The target is a DUF952 domain-containing protein from Cyanophyceae, or possibly one domain of it: MQIVFHIVARKETENRKSRAYYEPSSLLTEGFIHCSYLHQVCRVANLFYQGQTDLLLMEIDKTKIGCQVIDEDLYDSGETFPHVYGKIPWYAVIAVHEFPTNEDGTFNLPSSVVAK

The starting binder is a 116-residue nanobody, numbered sequentially along its chain: EVQLVESGGGLVQAGGSLRLSCAASGSISRIIVMGWYRQAPGKQRVVVASITRRGIALYSNSVKGRFTISRDNAKNTVYLQMNSLKPEDTAVYYCWLRDKNRDKYWGQGTQVTVSS

A model of the two together, with the target as the first chain:
């Protein structure tokens, strides 16, 4: 089982029970849904989400996504990330973890993820 | 500097078609995503279609099945074929792109008016 993670604001998950797919507004504006492998999560959070609150960490079975998932480095960061080129079915989402922000605006992996 | 020039807007009857074009010129870094926003009177500007550097087209639900986005890489040009137009498609349509430096560029906009 291959796992990818996606950092998301709580409000973007509020329609989970009424919709078959997770389809964030960023899909059209970014051109993909940005995901991270486990070892990349905190680095991404600390670089791009510093100080943001009310975030969740979606744990996703990569094999159930259905649309193209491409590991690529579009922004010349020196590192590839899994990019999802379509909406993600909610049945591919294994778990949704609280992703609390430290007092200094940084992030650590949630204990619910590390316990695995 | 990047310059985006739209063309192809106009007045059309409901059920009709229009084809928008947008040519990018200037000092163009690698384009990550480009596409079309629209802004109806009194509304916020919203994305309607985008196309990635790999040619993957993405659509908002309001235009899916009616609009087709495409690109010509040799000309740095993106097109929006708009079929089965409805009065609610009336808006200023803006071409946009995001490059590898995460910079966004906007065109001046082209008016599309769909009469009933």
């Amino acid at each position: 089982m291959q796992i990818v993670f996606h950092i998301v604001a709580r409000k973007e998950t509020e329609n989970r029970k009424s919709r078959a797919y997770y389809e964030p507004s960023s899909l059209l504006t970014e051109g993909f849904i940005h995901c991270s492998y486990l070892h990349q999560v905190c680095r991404v959070a600390n670089l791009f989400y510093q100080g943001q609150t009310d975030l969740l960490l979606m744990e996703i079975d990569k094999t159930k996504i259905g649309c193209q998932v491409i590991d690529e480095d579009l922004y010349d960061s020196g590192e590839t990330f899994p990019h999802v080129y379509g909406k993600i079915p909610w049945y591919a989402v294994i778990a949704v973890h609280e992703f609390p922000t430290n007092e200094d605006g940084t992030f650590n992996l949630p204990s619910s993820v590390v316990a695995k | 500097e990047v310059q985006l020039v739209e063309s192809g807007g106009g007045l059309v009857q409901a059920g009709g078609s229009l084809r928008l074009s947008c040519a990018a010129s200037g000092s163009i870094s690698r384009i990550i995503v480009m596409g079309w926003y629209r802004q109806a009177p009194g509304k916020q500007r919203v994305v309607v279609a985008s196309i990635t550097r790999r040619g993957i087209a993405l659509y908002s639900n309001s235009v899916k099945g009616r609009f087709t986005i495409s690109r010509d890489n040799a000309k740095n040009t993106v097109y929006l074929q708009m079929n089965s137009l409805k009065p609610e498609d009336t808006a200023v349509y803006y071409c946009w792109l995001r490059d590898k430096n995460r910079d966004k560029y906007w065109g001046q906009g082209t008016q599309v008016t769909v009469s009933s």

The site includes the target's helical stretch from L27 to E30, the loop residues G31, L74, Y75, D76 and Y85, and the strand residues I70 and E72. The nanobody meets it with all three CDR loops and some framework. Every structure and binding effect here comes from computation, not experiment. Each round mutates the incumbent, the best design so far.

Q: Is R to H at position 54 a neutral change as far as binding goes?

A: No, it is predicted to be beneficial. In CDR2, R54 lies against target I70 and forms a salt bridge with E72. Histidine keeps I70, hydrogen-bonds to E72 and adds contact with target Y85. A compact polar ring may suit this spot better than a long, flexible chain. H54 joins the incumbent.

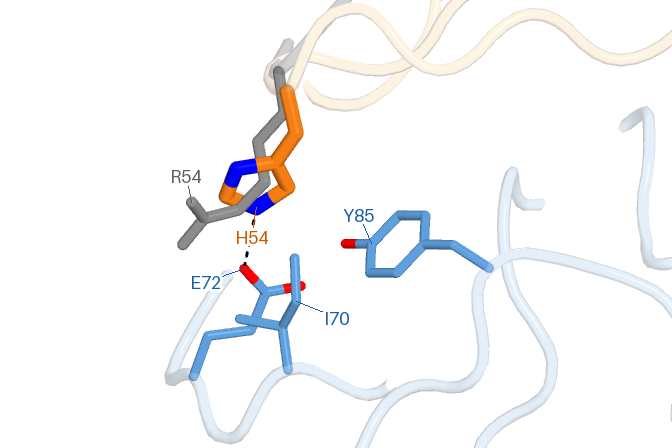
R to H at position 54 near target I70, E72 and Y85, with the old side chain gray, the new one orange and target residues blue. In every panel, a dashed line is a polar contact in that particular model; a bond that most other predictions lack is treated as absent in the text.

Q: How does I to M at position 32 affect binding?

A: Unfavourably: predicted binding suffers, and I32 stays. Both side chains rest on target L74 and Y75 from CDR1, so the contacts leave the loss unexplained. Methionine's greater flexibility may be a cost.

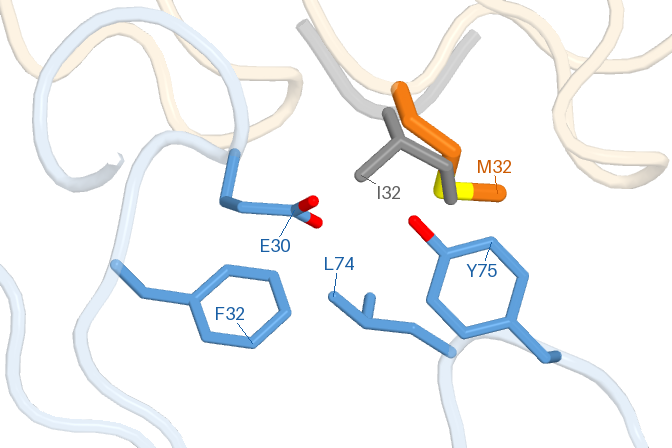
I to M at position 32, with target L74 and Y75.

Q: Any binding penalty from I to V at position 32 together with T to V at position 52?

A: None; the prediction is a bonus. V32 keeps target L74 and Y75. In CDR2, V52 keeps target G31 and Y85 and adds L74, plausibly because a methyl suits leucine better than threonine's hydroxyl does. Binder H54 also gains a hydrogen bond to target Y85 while leaving I70. This round cannot divide the credit, and both valines are carried forward.

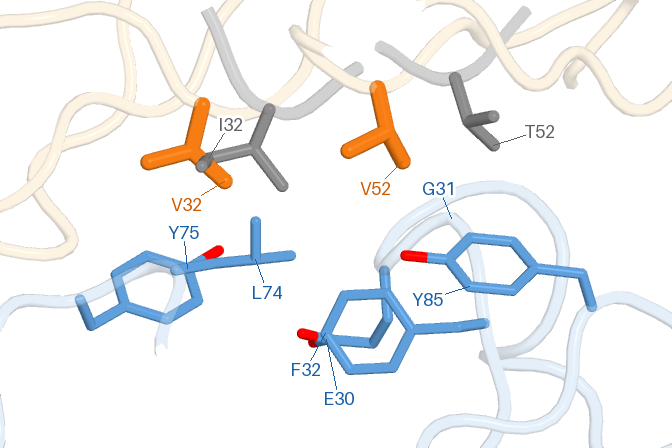
I to V at position 32 and T to V at position 52, with target G31, L74, Y75 and Y85.

Q: Is R to K at position 98 neutral for binding?

A: No, it is predicted to be highly detrimental, and R98 stays. This CDR3 arginine forms a salt bridge with target E30 and touches Y75. The lysine variant cannot be placed reliably on the target, which suggests that positive charge alone is not enough.

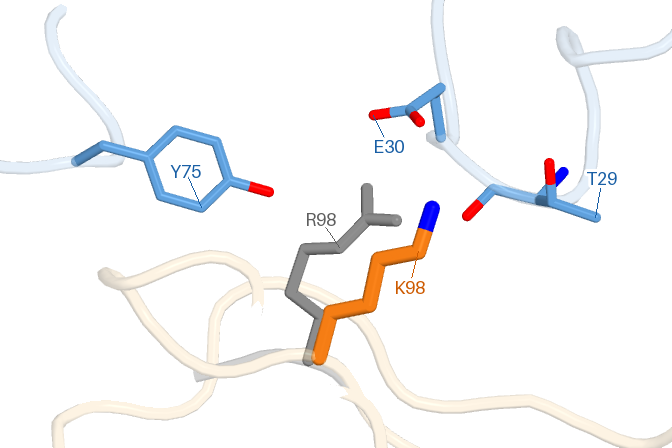
R to K at position 98, laid onto the earlier design's pose, with target T29, E30 and Y75.

Q: What is the effect of Y to E at position 59?

A: Neutral: predicted binding is about the same, so Y59 remains. Either residue only grazes target L28 from CDR2, leaving little to gain or lose.

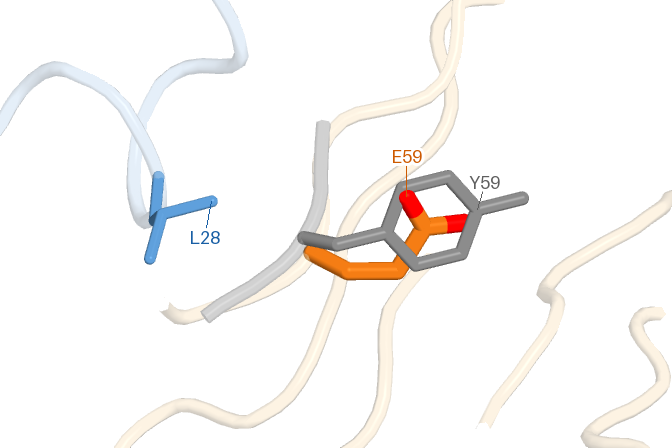
Y to E at position 59, with target L28.

Q: Any penalty from R to D at position 102?

A: None to speak of is predicted, and no bonus either. R102 in CDR3 leans on target F48 and Y75, whereas aspartate just brushes Y75. Binder K100 also loses its salt bridge to target D76. These contacts seem dispensable here, though the incumbent keeps R102.

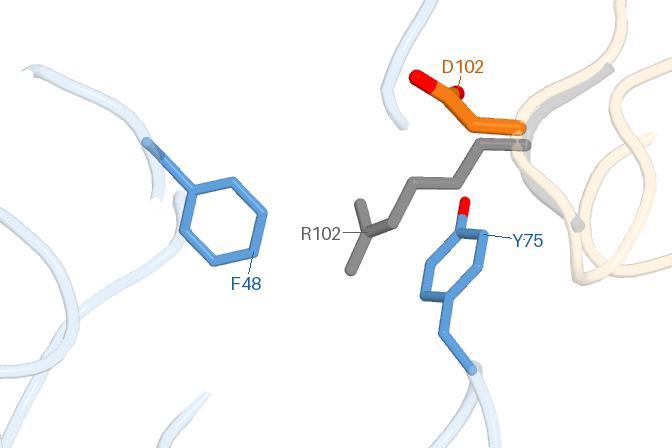
R to D at position 102, with target F48 and Y75.

Q: Is K to Y at position 104 a neutral change?

A: No, binding is expected to benefit. K104 in CDR3 has no lasting contact with the target, but tyrosine hydrogen-bonds to the backbone of target T29. That new anchor seems to outweigh two losses: binder Y37 leaves T29, and binder R98 loses its salt bridge to target E30. Y104 enters the incumbent.

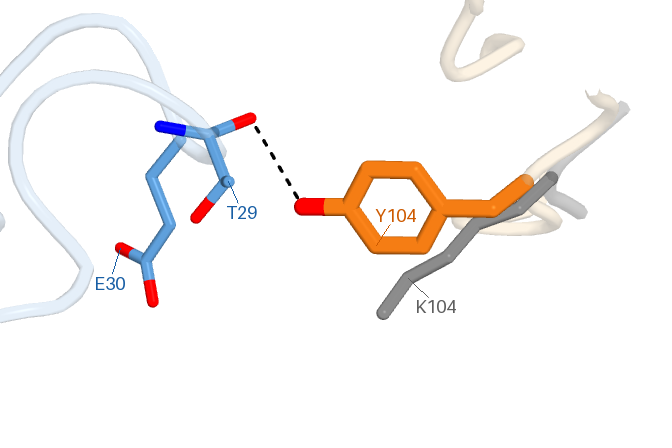
K to Y at position 104, with target T29 and E30.

Q: How does S to A at position 50 bear on binding?

A: Unfavourably: modelled binding weakens, so S50 stays. This CDR2 serine sits against target L28 and hydrogen-bonds to its backbone. Alanine has no hydroxyl and hardly reaches L28, and binder L58 loses that residue too. The small polar group probably helps seat CDR2 on the helix.

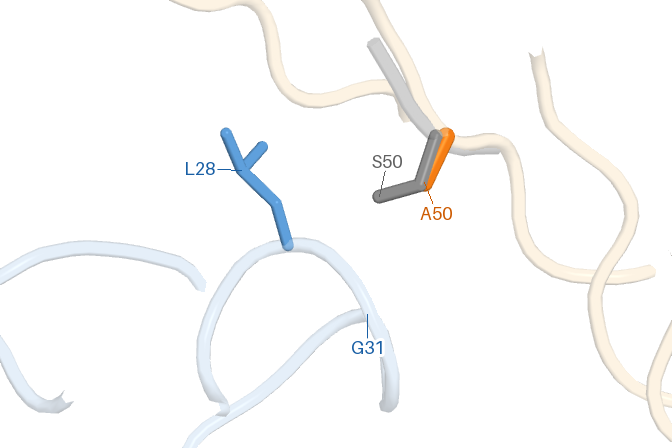
S to A at position 50, with target L28 and G31.

Q: Does V to H at position 33 carry a penalty?

A: Yes, a large predicted one, and V33 stays. From CDR1, valine touches target E30. Histidine adds contact with target F32 and Y75, and hydrogen-bonds to Y75 and the E30 backbone. However, binder V52 loses target G31 and binder L58 loses target L28. The larger ring may gain its contacts by displacing CDR2.

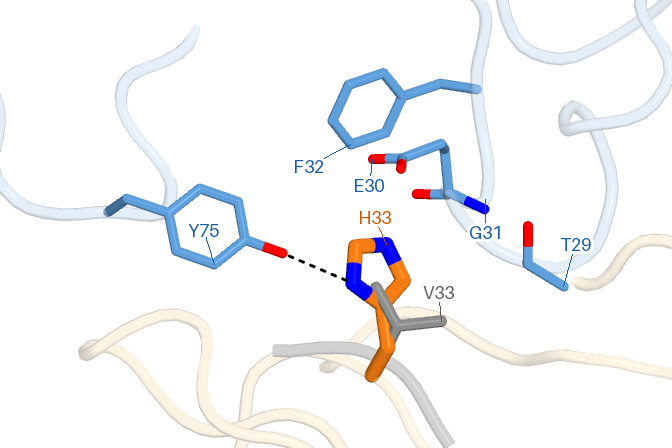
V to H at position 33, with target E30, G31, F32 and Y75.

Q: Is R to F at position 98 neutral as far as binding goes?

A: No, it is computed to be very detrimental, so R98 remains. In this incumbent the arginine only skims target E30 and Y75, and phenylalanine makes no consistent contact. So small a change in contacts does not explain so large a drop. Arginine may help through its combination of charge and shape, or by supporting CDR3.

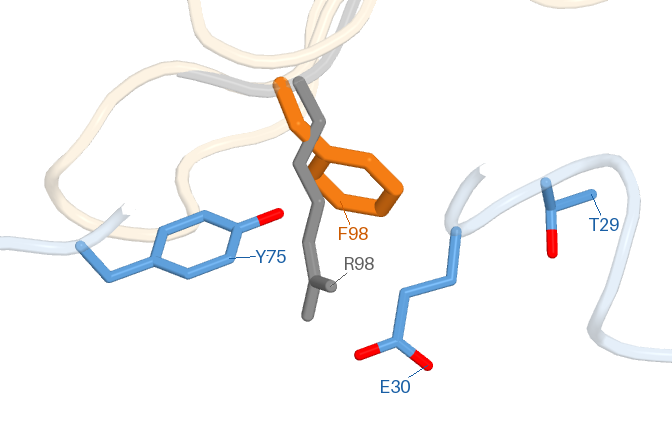
R to F at position 98, with target T29, E30 and Y75.

Q: What happens with S to F at position 50 plus L to S at position 58?

A: Predicted binding suffers badly, and neither mutation is kept. Binder S50 hydrogen-bonds to target L28, while binder L58, also in CDR2, covers target L27, L28 and G31. The variant yields no trustworthy complex. Crowding at 50 and lost hydrophobic contact at 58 are both plausible, and their effects cannot be separated.

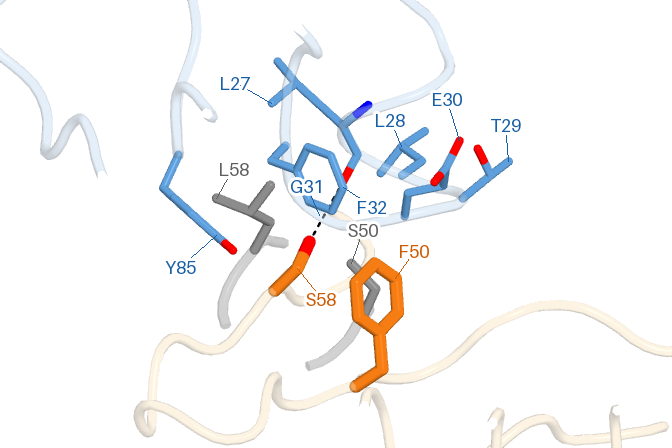
S to F at position 50 and L to S at position 58, with target L27, L28 and G31.

Q: Any penalty from Y to P at position 104?

A: Yes, one is predicted, so Y104 stays. Proline loses the hydrogen bond to the backbone of target T29 and makes no stable contact. Binder R98 now bonds to that backbone and regains its salt bridge with target E30, apparently without making up the loss. Proline may also strain CDR3.

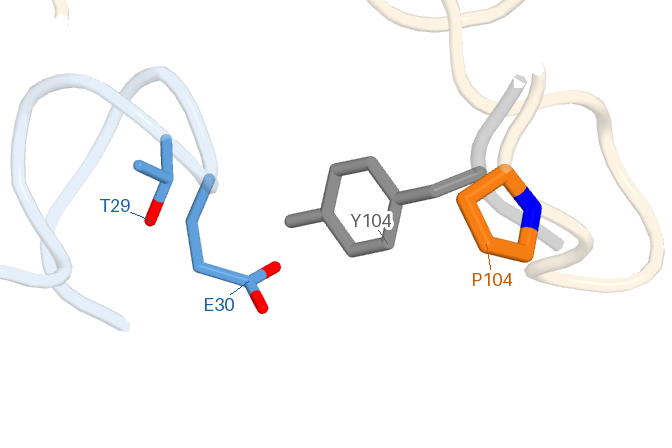
Y to P at position 104, with target T29 and E30.

Q: Is Y to I at position 59 a neutral change?

A: Yes, the prediction is roughly neutral, and Y59 remains. Isoleucine, like tyrosine and glutamate, scarcely meets target L28. This position appears too peripheral for its chemistry to matter much.

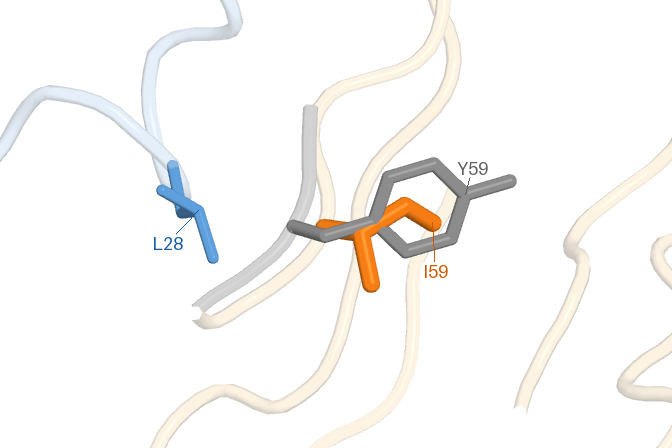
Y to I at position 59, with target L28.

Q: How does binding respond to R to K at position 30 with V to L at position 32?

A: Very unfavourably in the prediction, so the incumbent stands. R30 in CDR1 hydrogen-bonds to the backbone of target L74 and forms a salt bridge with D76; lysine holds neither. Binder L32 keeps target L74 and Y75, but binder V52 loses L74 and binder L58 loses target L28. Either the missing guanidinium group or the added bulk at 32 could be responsible.

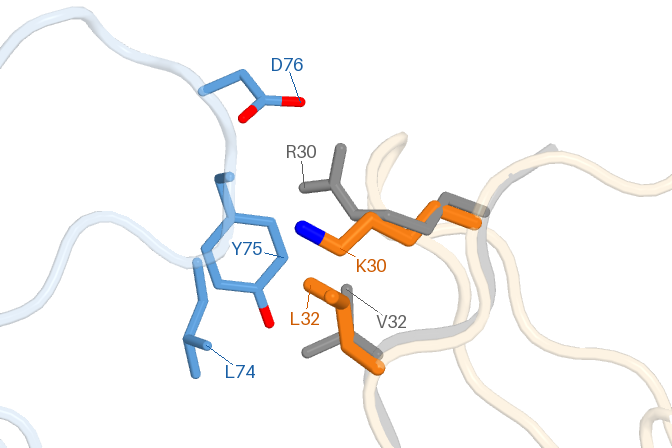
R to K at position 30 and V to L at position 32, with target L74, Y75 and D76.

Q: Any penalty from V to E at position 32 with V to L at position 33?

A: Yes, predicted binding falls, and both valines stay. Binder E32 still meets target L74 and Y75, but brings a charge to a largely nonpolar patch. Binder L33 keeps target E30 and adds G31, which binder V52 loses. This hints at crowding, though neither mutation is tested alone.

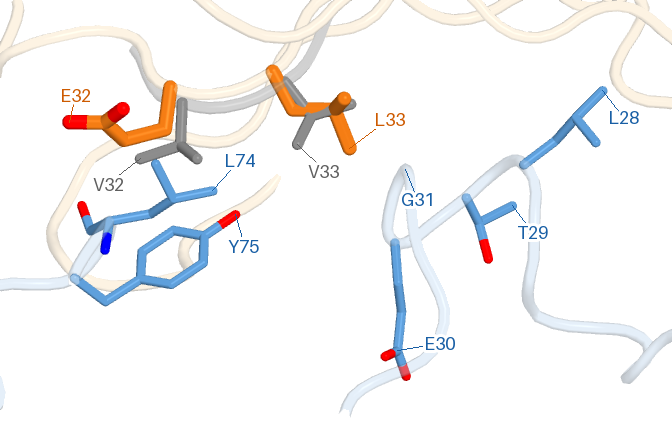
V to E at position 32 and V to L at position 33, with target E30, G31, L74 and Y75.

Q: Is V to S at position 52 neutral for binding?

A: No, it is modelled as detrimental, so V52 stays. Valine spans target G31, L74 and Y85, while serine reaches only Y85. Binder H54 also loses its hydrogen bond to Y85. The smaller, polar side chain probably leaves this hollow underfilled.

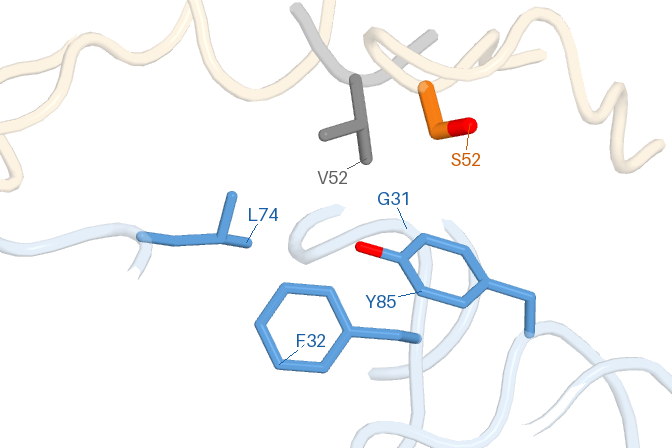
V to S at position 52, with target G31, L74 and Y85.

Q: What is the effect of V to T at position 52?

A: Strongly unfavourable: predicted binding drops sharply, and V52 is retained. Threonine has nearly the same shape and keeps target G31 and Y85, yet loses L74, and binder H54 again loses its bond to Y85. This lone reversal suggests that V52 contributed to the gain in the third round.

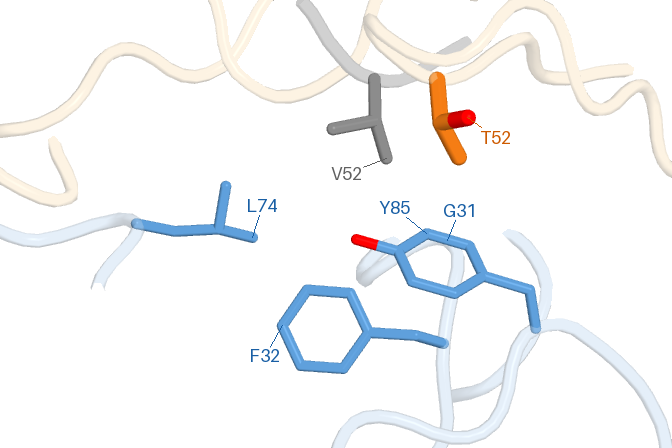
V to T at position 52, with target G31, L74 and Y85.

Q: Is there a penalty for V to A at position 52?

A: Yes, a heavy one is expected, so V52 stays. Alanine is nonpolar but short, keeping target Y85 and losing G31 and L74. All three replacements give up L74, which points to a need for both size and hydrophobicity. The contacts do not explain why serine suffers least.

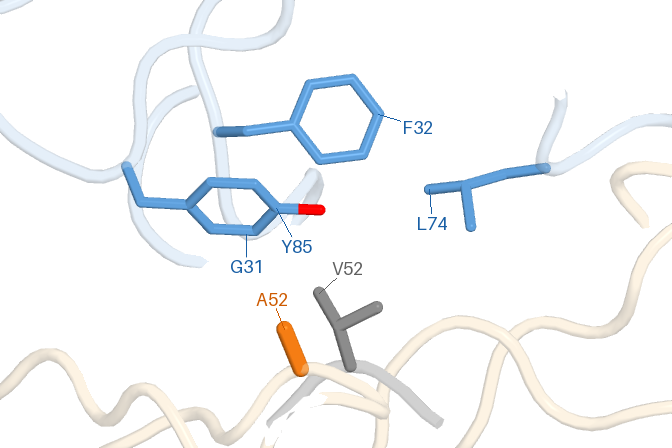
V to A at position 52, with target G31, L74 and Y85.

Q: Is W to Y at position 96 a neutral change?

A: Yes, computed binding is about the same, and W96 remains. Both rings lie against target T29 from CDR3. Y96 adds hydrogen bonds to the backbone of target L28 and T29, but binder Y104 loses its own bond to T29 and simply rests against it. The gain and loss may cancel.

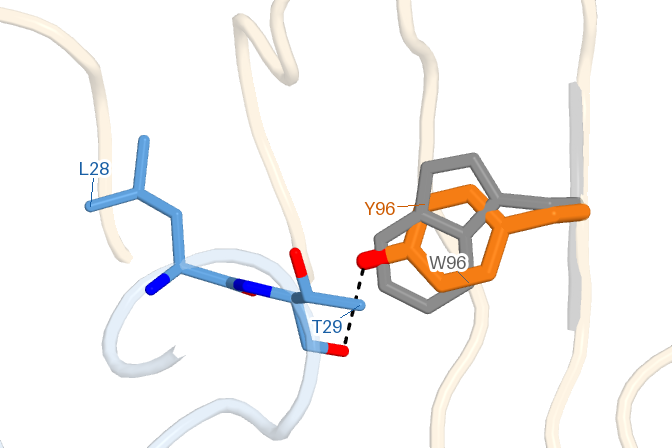
W to Y at position 96, with target L28 and T29.

The best design carries I to V at position 32, T to V at position 52, R to H at position 54 and K to Y at position 104. It is predicted to bind far better than the start, with a confidently modelled interface: EVQLVESGGGLVQAGGSLRLSCAASGSISRIVVMGWYRQAPGKQRVVVASIVRHGIALYSNSVKGRFTISRDNAKNTVYLQMNSLKPEDTAVYYCWLRDKNRDYYWGQGTQVTVSS

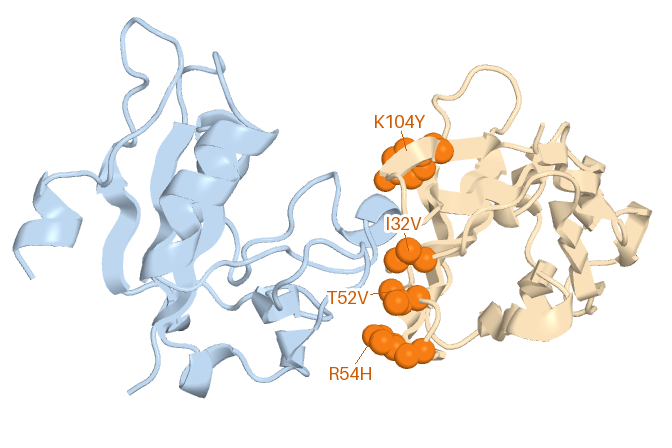
The final complex, with the target pale blue, the binder pale orange and the side chains that differ from the start as orange spheres.

For this target, the predictions favor a close hydrophobic fit secured by hydrogen bonds. Binder position 52 needs valine's nonpolar branch among target G31, L74 and Y85, with histidine at 54 bonding to target E72 and Y85. The target's helical backbone offers anchors for a small hydroxyl side chain at 50 and a tyrosine at 104. Compact valines suit 32 and 33, and either tryptophan or tyrosine serves at 96.

The predictions also favor keeping arginine at 98, while the case for binder R30 and L58 rests only on paired mutations. Positions 59 and 102 tolerate the changes tried. Avoid smaller or polar residues at 52, bulkier ones at 33, methionine at 32, proline at 104 and loss of the hydroxyl at 50, and do not assume that lysine can stand in for arginine.